Predicted Effects of Nanobody Mutations at the Surface of an Archaeal TRASH Domain

The surface covered by the starting nanobody consisted of a long, cysteine-bearing loop and an adjoining strand of the target, an archaeal TRASH domain-containing protein. All structures and outcomes described here came from computational prediction and assessment of the interface, not from measurement.

Target sequence: MTETLGLLVFEDENDVPKFTEDFNFTISREGYLTRDNEPIVCSCCNLVLKPKNLGAILPGSEVFYCADETCLADYVSEYLEK

Starting nanobody sequence: QVQLVESGGGLVQAGGSLRLSCAVSGRTLDHAAVGWFRQAPGKEREFVATIWWDVDFTLYADSVKGRFTISRDTAKNMVFLQMNSLKIEDTALYYCAVAFRRPGGSFRDAELYDYWGQGTQVTVSS

The two are predicted to dock like this:
Amino acid sequence: MTETLGLLVFEDENDVPKFTEDFNFTISREGYLTRDNEPIVCSCCNLVLKPKNLGAILPGSEVFYCADETCLADYVSEYLEK
Amino acid sequence: QVQLVESGGGLVQAGGSLRLSCAVSGRTLDHAAVGWFRQAPGKEREFVATIWWDVDFTLYADSVKGRFTISRDTAKNMVFLQMNSLKIEDTALYYCAVAFRRPGGSFRDAELYDYWGQGTQVTVSS
Repeated sequence: MTETLGLLVFEDENDVPKFTEDFNFTISREGYLTRDNEPIVCSCCNLVLKPKNLGAILPGSEVFYCADETCLADYVSEYLEK
Repeated sequence: QVQLVESGGGLVQAGGSLRLSCAVSGRTLDHAAVGWFRQAPGKEREFVATIWWDVDFTLYADSVKGRFTISRDTAKNMVFLQMNSLKIEDTALYYCAVAFRRPGGSFRDAELYDYWGQGTQVTVSS
């Protein structure tokens, strides 16, 4: 993973389980990211997240994005000044 | 235009079963969550169950776990609620609802859901 524009970006699905404690989520038996027995979804498009489709997490928040470039562009427009 | 139409309500004796259906039209359900809520007279609307369209993920209120099962038929754009071991306390108007694009929040909260049906009455008698 790498850090870009304040995001923690995931390029390898095998890195995702390493951050379950840091971002307070669990990976269910079926492979979904969950918190409080609810799925974690992309803040842009509502896609239910798995390690394979997780694109980025905004540290210090509950904001997760799928790997779709359109959804990461939504982060730039909504959370960054420009 | 998104429309949700519930059916399958009725009068049933305690301990009995009913199956509710919700037909969703007007929009594809990609990434949608479809839920059931209920409202008894004089009470606030409460969460019952939700199913995600893209994945086999389901969520239930504690009061219905083990008795109710939510399911979907993706080919027909339908969601079902199988209600077993019905209790008098299950008497309510049952609504289906759909949520699209929601950053954050809980799917147990009615405010997350964008479109609602008119409801189907379930009455459980002793």

Residues were numbered sequentially along each chain, without an antibody numbering scheme. All mutations were in the binder, and each variant was built on and compared with the best design so far.

The first variant was F57W+G104Y. In CDR2, F57 rested against target Y32, T34 and P39, while G104 in CDR3 had no stable contact. The variant was predicted to bind worse and was set aside. It could not be placed reliably on the target, leaving the cause open.

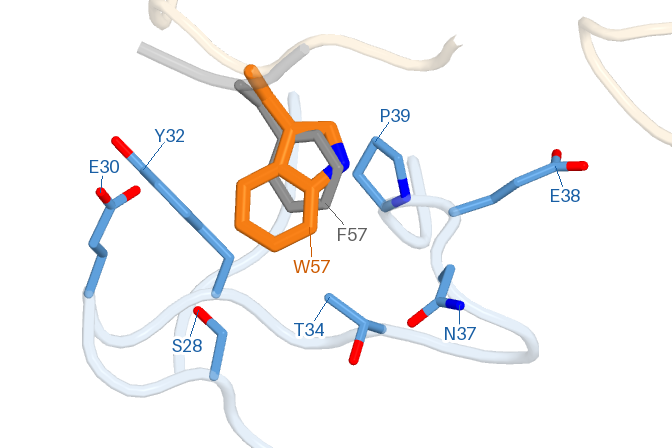
F57W near target Y32, T34 and P39, with the old side chain gray, the new one orange and target residues blue. Each close-up shows one of several predicted models, with close polar atoms joined by dashes; the text goes by what most predictions agree on, which may be fewer bonds.

F100S+G105E changed two CDR3 residues that only grazed target N46 and E38, respectively. Predicted binding deteriorated. No dependable complex emerged, although a glutamate placed near target E38 might have been repelled by its like charge.

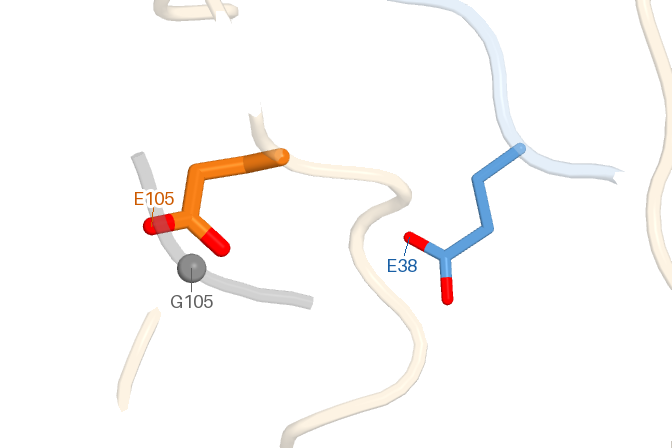
G105E beside target E38, overlaid on the earlier design's pose.

F100L replaced the same phenylalanine at the fringe of target N46. It shifted predicted binding favorably and was carried forward. Leucine made equally marginal contact, so the contacts did not explain the gain.

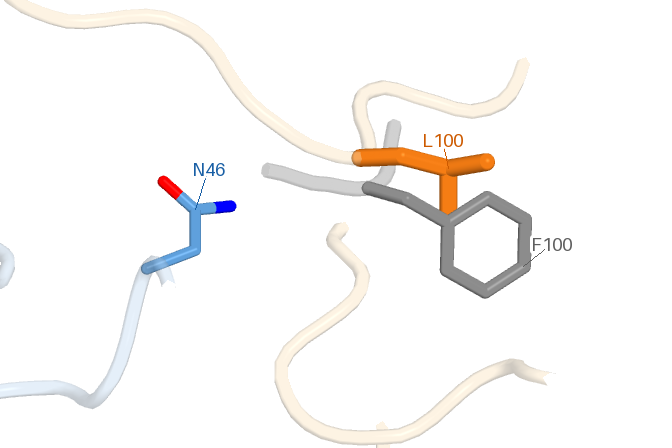
F100L beside target N46.

H31G+W52F+V55S+P103S involved all three CDRs. H31 lay against target C45, N46 and L47, with a backbone hydrogen bond to N46. W52 covered target P39 and V48, V55 met target Y32 and V48, and P103 brushed target S43. This variant was expected to bind far worse. Its placement was uncertain, but shrinking several side chains together plausibly removed too much nonpolar contact.

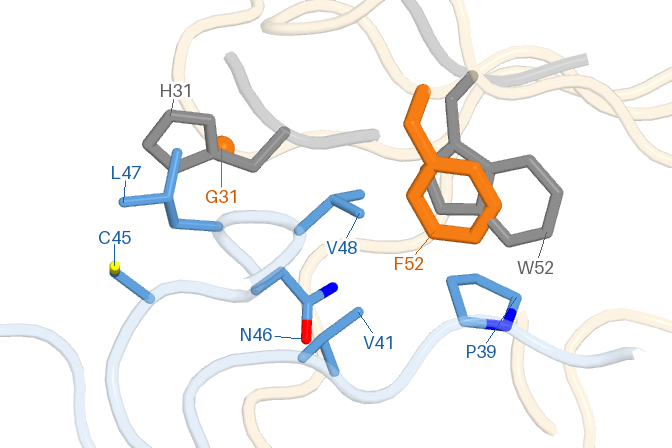
W52F and H31G near target P39, N46, L47 and V48.

F57W was then made alone, replacing the ring that contacted target Y32, T34, E38 and P39. Modelled binding deteriorated, and F57 was retained. Without a trustworthy pose, it could only be inferred that the larger indole was poorly accommodated among its binder neighbors at this stage.

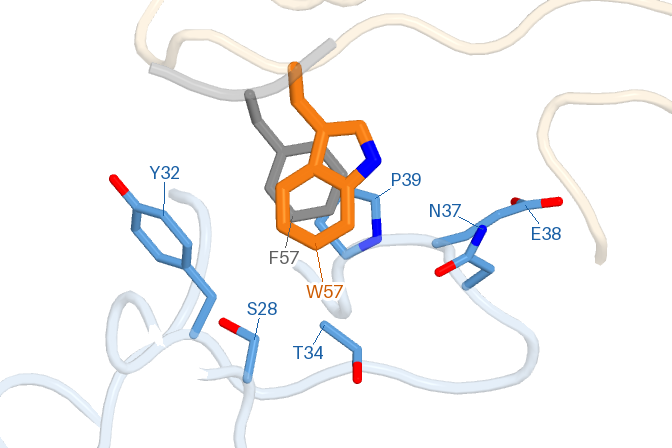
F57W near target Y32, T34, E38 and P39.

F57H+L100R changed that ring again, along with the leucine bordering target N46. The pair left predicted binding about where it was and was not adopted. H57 lay against target Y32, N37 and P39 and hydrogen-bonded to Y32 and the N37 backbone, while R100 stayed peripheral. Binder F107 gained contact with target E38, but binder W52 lost target V48, so gains and losses may have cancelled.

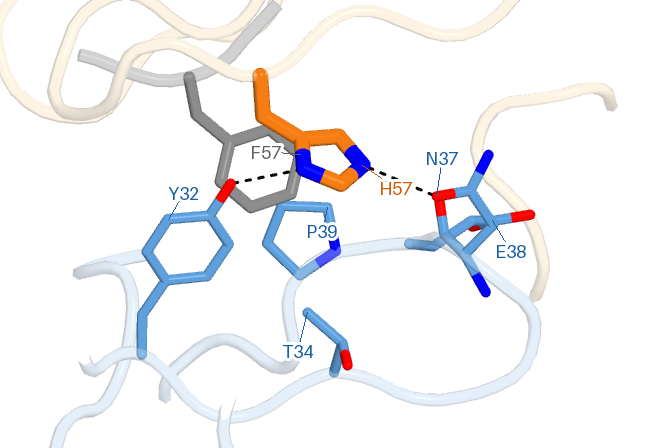
F57H near target Y32, N37 and P39.

F107L altered a CDR3 residue whose ring met target V41 and whose backbone hydrogen-bonded to target E38. The variant was predicted to bind far worse and had no reliable placement. Because leucine is also hydrophobic, the loss suggested that the size and flat shape of phenylalanine mattered.

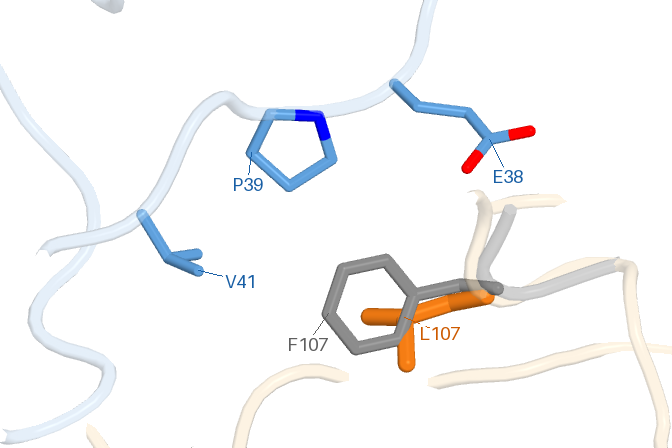
F107L near target E38, P39 and V41, overlaid on the earlier design's pose.

V55I+F57W combined changes to the valine against target Y32 and V48 and the phenylalanine against target Y32, T34, E38 and P39. Computed binding improved, and both were kept. I55 additionally reached target P39, while W57 spread across target S28, Y32, T34, N37 and P39 and hydrogen-bonded to the N37 backbone. Since F57W alone had been unfavorable, the extra methyl group of isoleucine may have helped seat the indole, although V55I was never tested separately.

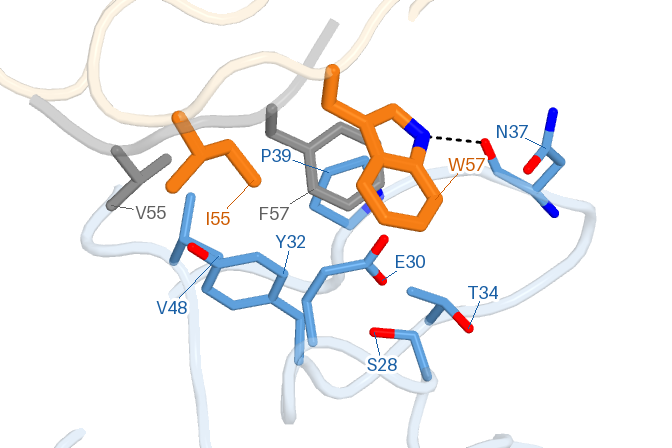
F57W and V55I near target S28, Y32, N37, P39 and V48.

G104Y, made alone, replaced the glycine that lacked a stable contact. It left modelled binding essentially unchanged and was not kept. The tyrosine reached target V63, a contact apparently insufficient to matter by itself.

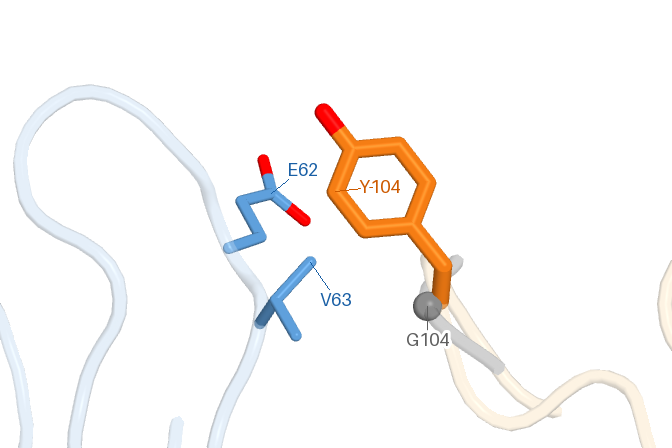
G104Y near target E62 and V63.

H31Q+S106P changed the CDR1 histidine against target N46 and L47 and a CDR3 serine hydrogen-bonded to target E38. The variant was expected to bind far worse. No pose was convincing, but proline has neither a hydroxyl nor a backbone NH to donate that bond, and glutamine lacks the histidine ring.

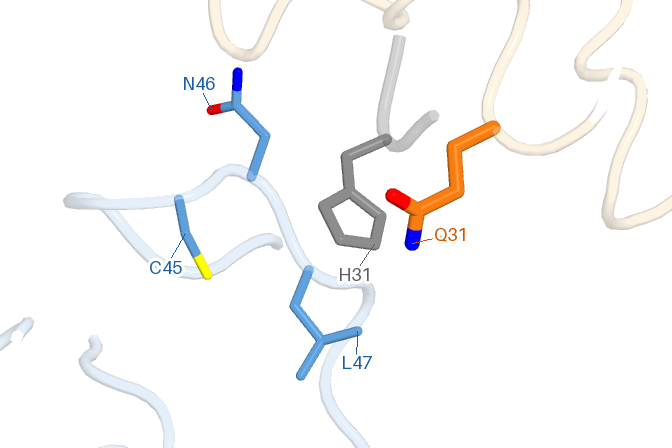
H31Q near target C45, N46 and L47.

W57K+L100V replaced the indole spanning target S28, Y32, T34, N37 and P39 and the leucine skirting target N46. Predicted binding deteriorated. K57 hydrogen-bonded to target N37 and still met P39, but lost S28, Y32 and T34. V100 remained marginal, and binder F107 lost target V41. A narrow, flexible lysine probably covered the strand less well than a ring.

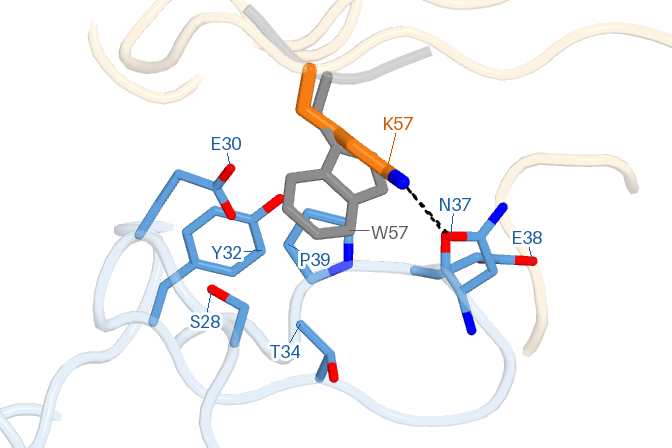
W57K near target Y32, T34, N37 and P39.

H31I+S106Y revisited the histidine beside target N46 and L47 and the serine bonded to target E38. The pair shifted predicted binding very unfavorably, with no credible pose. Tyrosine may have been too bulky to preserve the serine's bond, but the two positions were not tested separately.

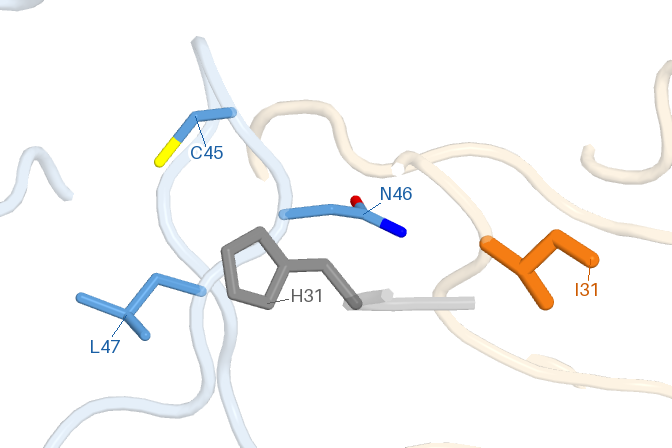
H31I near target C45, N46 and L47, overlaid on the earlier design's pose.

R102K+P103R+G104Y+L112V lay entirely in CDR3. R102 grazed target N46, P103 rested against target S43, and the other two had no stable contacts. The variant was predicted to bind better, and all four mutations were carried forward. K102 met target V41 and made a backbone hydrogen bond to target N46, R103 only brushed target S43, and Y104 and V112 made no lasting contact. Closer seating around K102 was a plausible reason, though no mutation could be credited individually.

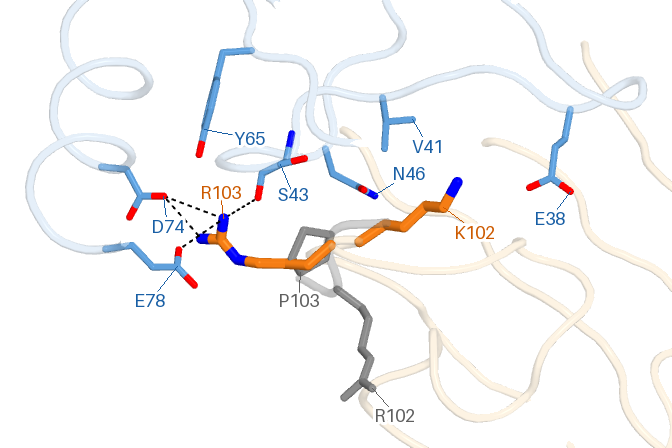
R102K and P103R near target V41, S43, N46 and E78.

I55V+W57F+L100P+K102Y reverted the CDR2 pair covering target Y32, P39 and their neighbors, and changed both the leucine skirting target C45 and N46 and the lysine at target V41 and N46. Computed binding deteriorated sharply. The pose was unresolved, but reduced CDR2 coverage and a proline constraining CDR3 could both have contributed.

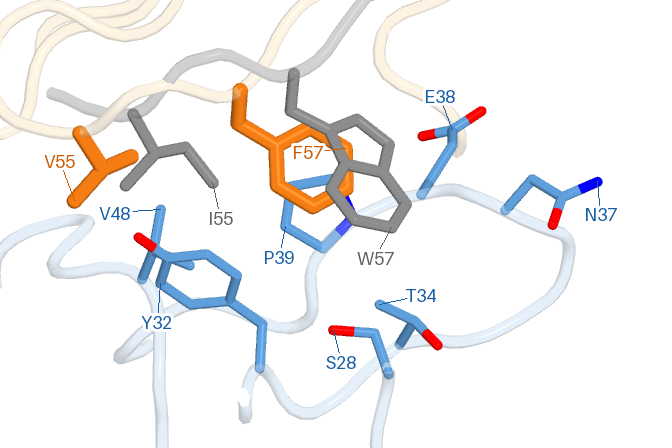
W57F and I55V near target Y32, T34, P39 and V48.

I55V+F107W changed the isoleucine against target Y32, P39 and V48 and the phenylalanine against target E38 and V41. It shifted modelled binding very unfavorably and gave no reliable complex. The result was consistent with W57 needing I55, with position 107 fitting phenylalanine closely, or with both.

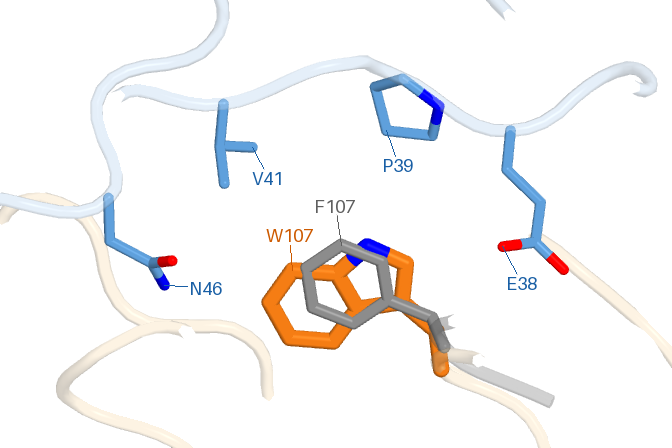
F107W near target E38, P39 and V41.

A99V+L100T replaced an alanine whose backbone hydrogen-bonded to target N46 and the leucine at the edge of target C45 and N46. The variant was expected to bind better and became the best design so far. Both new residues made only slight contact, and the alanine's bond was lost. However, binder R101 now lay against target C44 and hydrogen-bonded to the target S43 backbone, while the binder G105 backbone bonded to target E62. The two β-branched residues may therefore have acted indirectly, by reshaping CDR3.

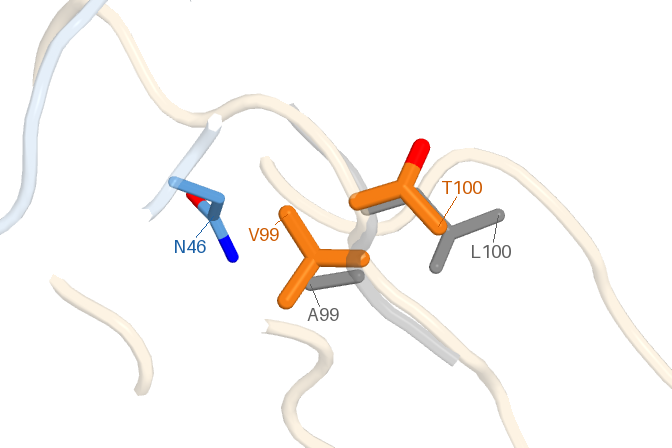
L100T and A99V near target N46.

I55K+L59K+V99G+Y104L changed four hydrophobic or aromatic residues. I55 met target Y32, P39 and V48, L59 met target N37 and E38, V99 grazed target N46, and Y104 by now rested on target V63. Predicted binding deteriorated greatly. No pose was dependable, though a charge in the nonpolar patch at position 55 and a flexible glycine at 99 were both plausible liabilities.

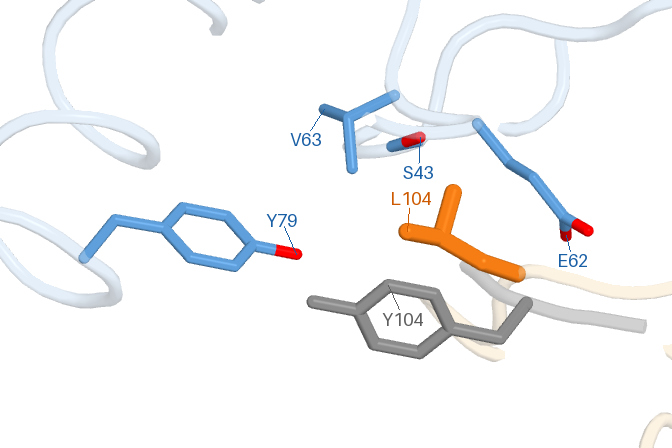
Y104L near target E62 and V63, overlaid on the earlier design's pose.

R101Y+R103H+Y104R+F107M altered much of the CDR3 contact surface. R101 hydrogen-bonded to the backbone of target S43 and C44 and formed a salt bridge with target D74, while R103 formed one with target E78. Y104 met target V63, and F107 met target E38 and V41. The combination shifted computed binding very unfavorably. Y101 made a backbone hydrogen bond to target N46, H103 moved to target V41, R104 only grazed target V63, and M107 kept just its backbone bond. Binder K102 moved toward target S43 and C44, and both it and binder H31 lost their bonds to target N46. Losing both salt bridges and the ring at 107 probably outweighed the new contacts.

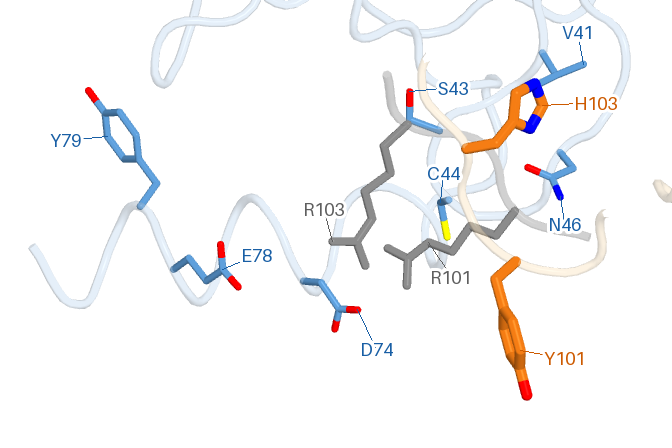
R103H and R101Y near target S43, C44, D74 and E78.

L59F+R103Q+Y104F+R108E changed the leucine against target N37 and E38, the arginine paired with target E78, the tyrosine on target V63, and R108, which formed a salt bridge with target E38 and bonded to the target D36 backbone. The variant was predicted to bind far worse and could not be placed reliably. Removing one positive charge and reversing another would be expected to suit this acidic surface poorly.

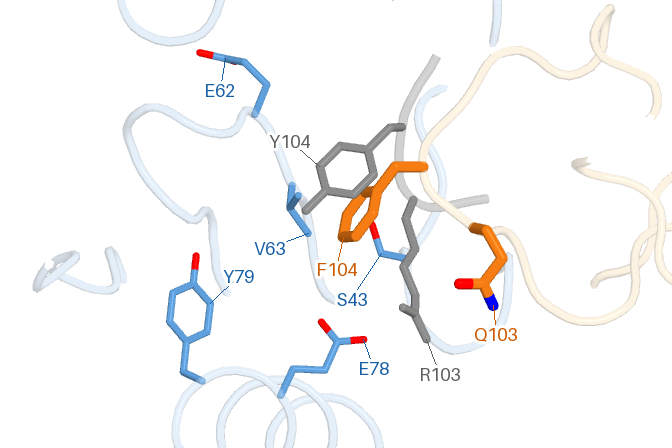
R103Q and Y104F near target V63, E78 and Y79.

The best design overall carried V55I+F57W+A99V+F100T+R102K+P103R+G104Y+L112V. Its interface was modelled with confidence, and its predicted binding was far better than that of the starting nanobody.

Final sequence: QVQLVESGGGLVQAGGSLRLSCAVSGRTLDHAAVGWFRQAPGKEREFVATIWWDIDWTLYADSVKGRFTISRDTAKNMVFLQMNSLKIEDTALYYCAVVTRKRYGSFRDAEVYDYWGQGTQVTVSS

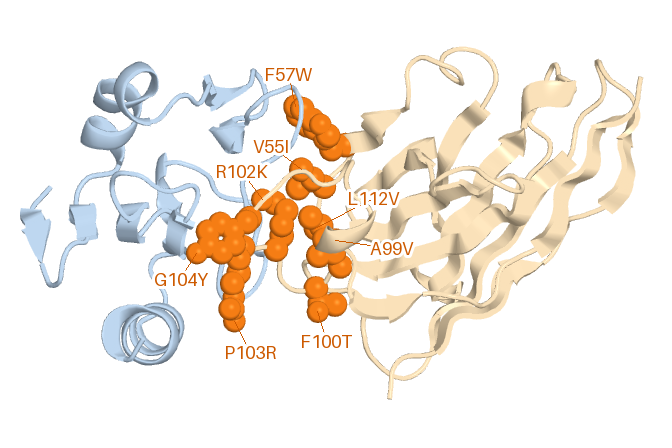
The final complex, with the target pale blue, the binder pale orange and side chains differing from the start as orange spheres.

Overall, the predictions favored broad nonpolar coverage of target Y32, P39 and V48, supplied by binder W52 and by I55 together with W57, with binder L59 beside target N37 and E38. In CDR3, they favored arginines at 101, 103 and 108 facing target D74, E78 and E38, a small hydrogen-bond donor at 106, and phenylalanine at 107 against target V41. Binder H31 and K102 held target N46 through backbone hydrogen bonds, while valine at 99 and threonine at 100 seemed to support the loop. The predictions argued against leucine at 107 and against W57 without I55. Less certainly, because these changes came in combinations, they also disfavored replacing H31 or S106, putting small or charged residues in the nonpolar CDR2 patch, removing the three arginines, and placing acidic side chains near target E38.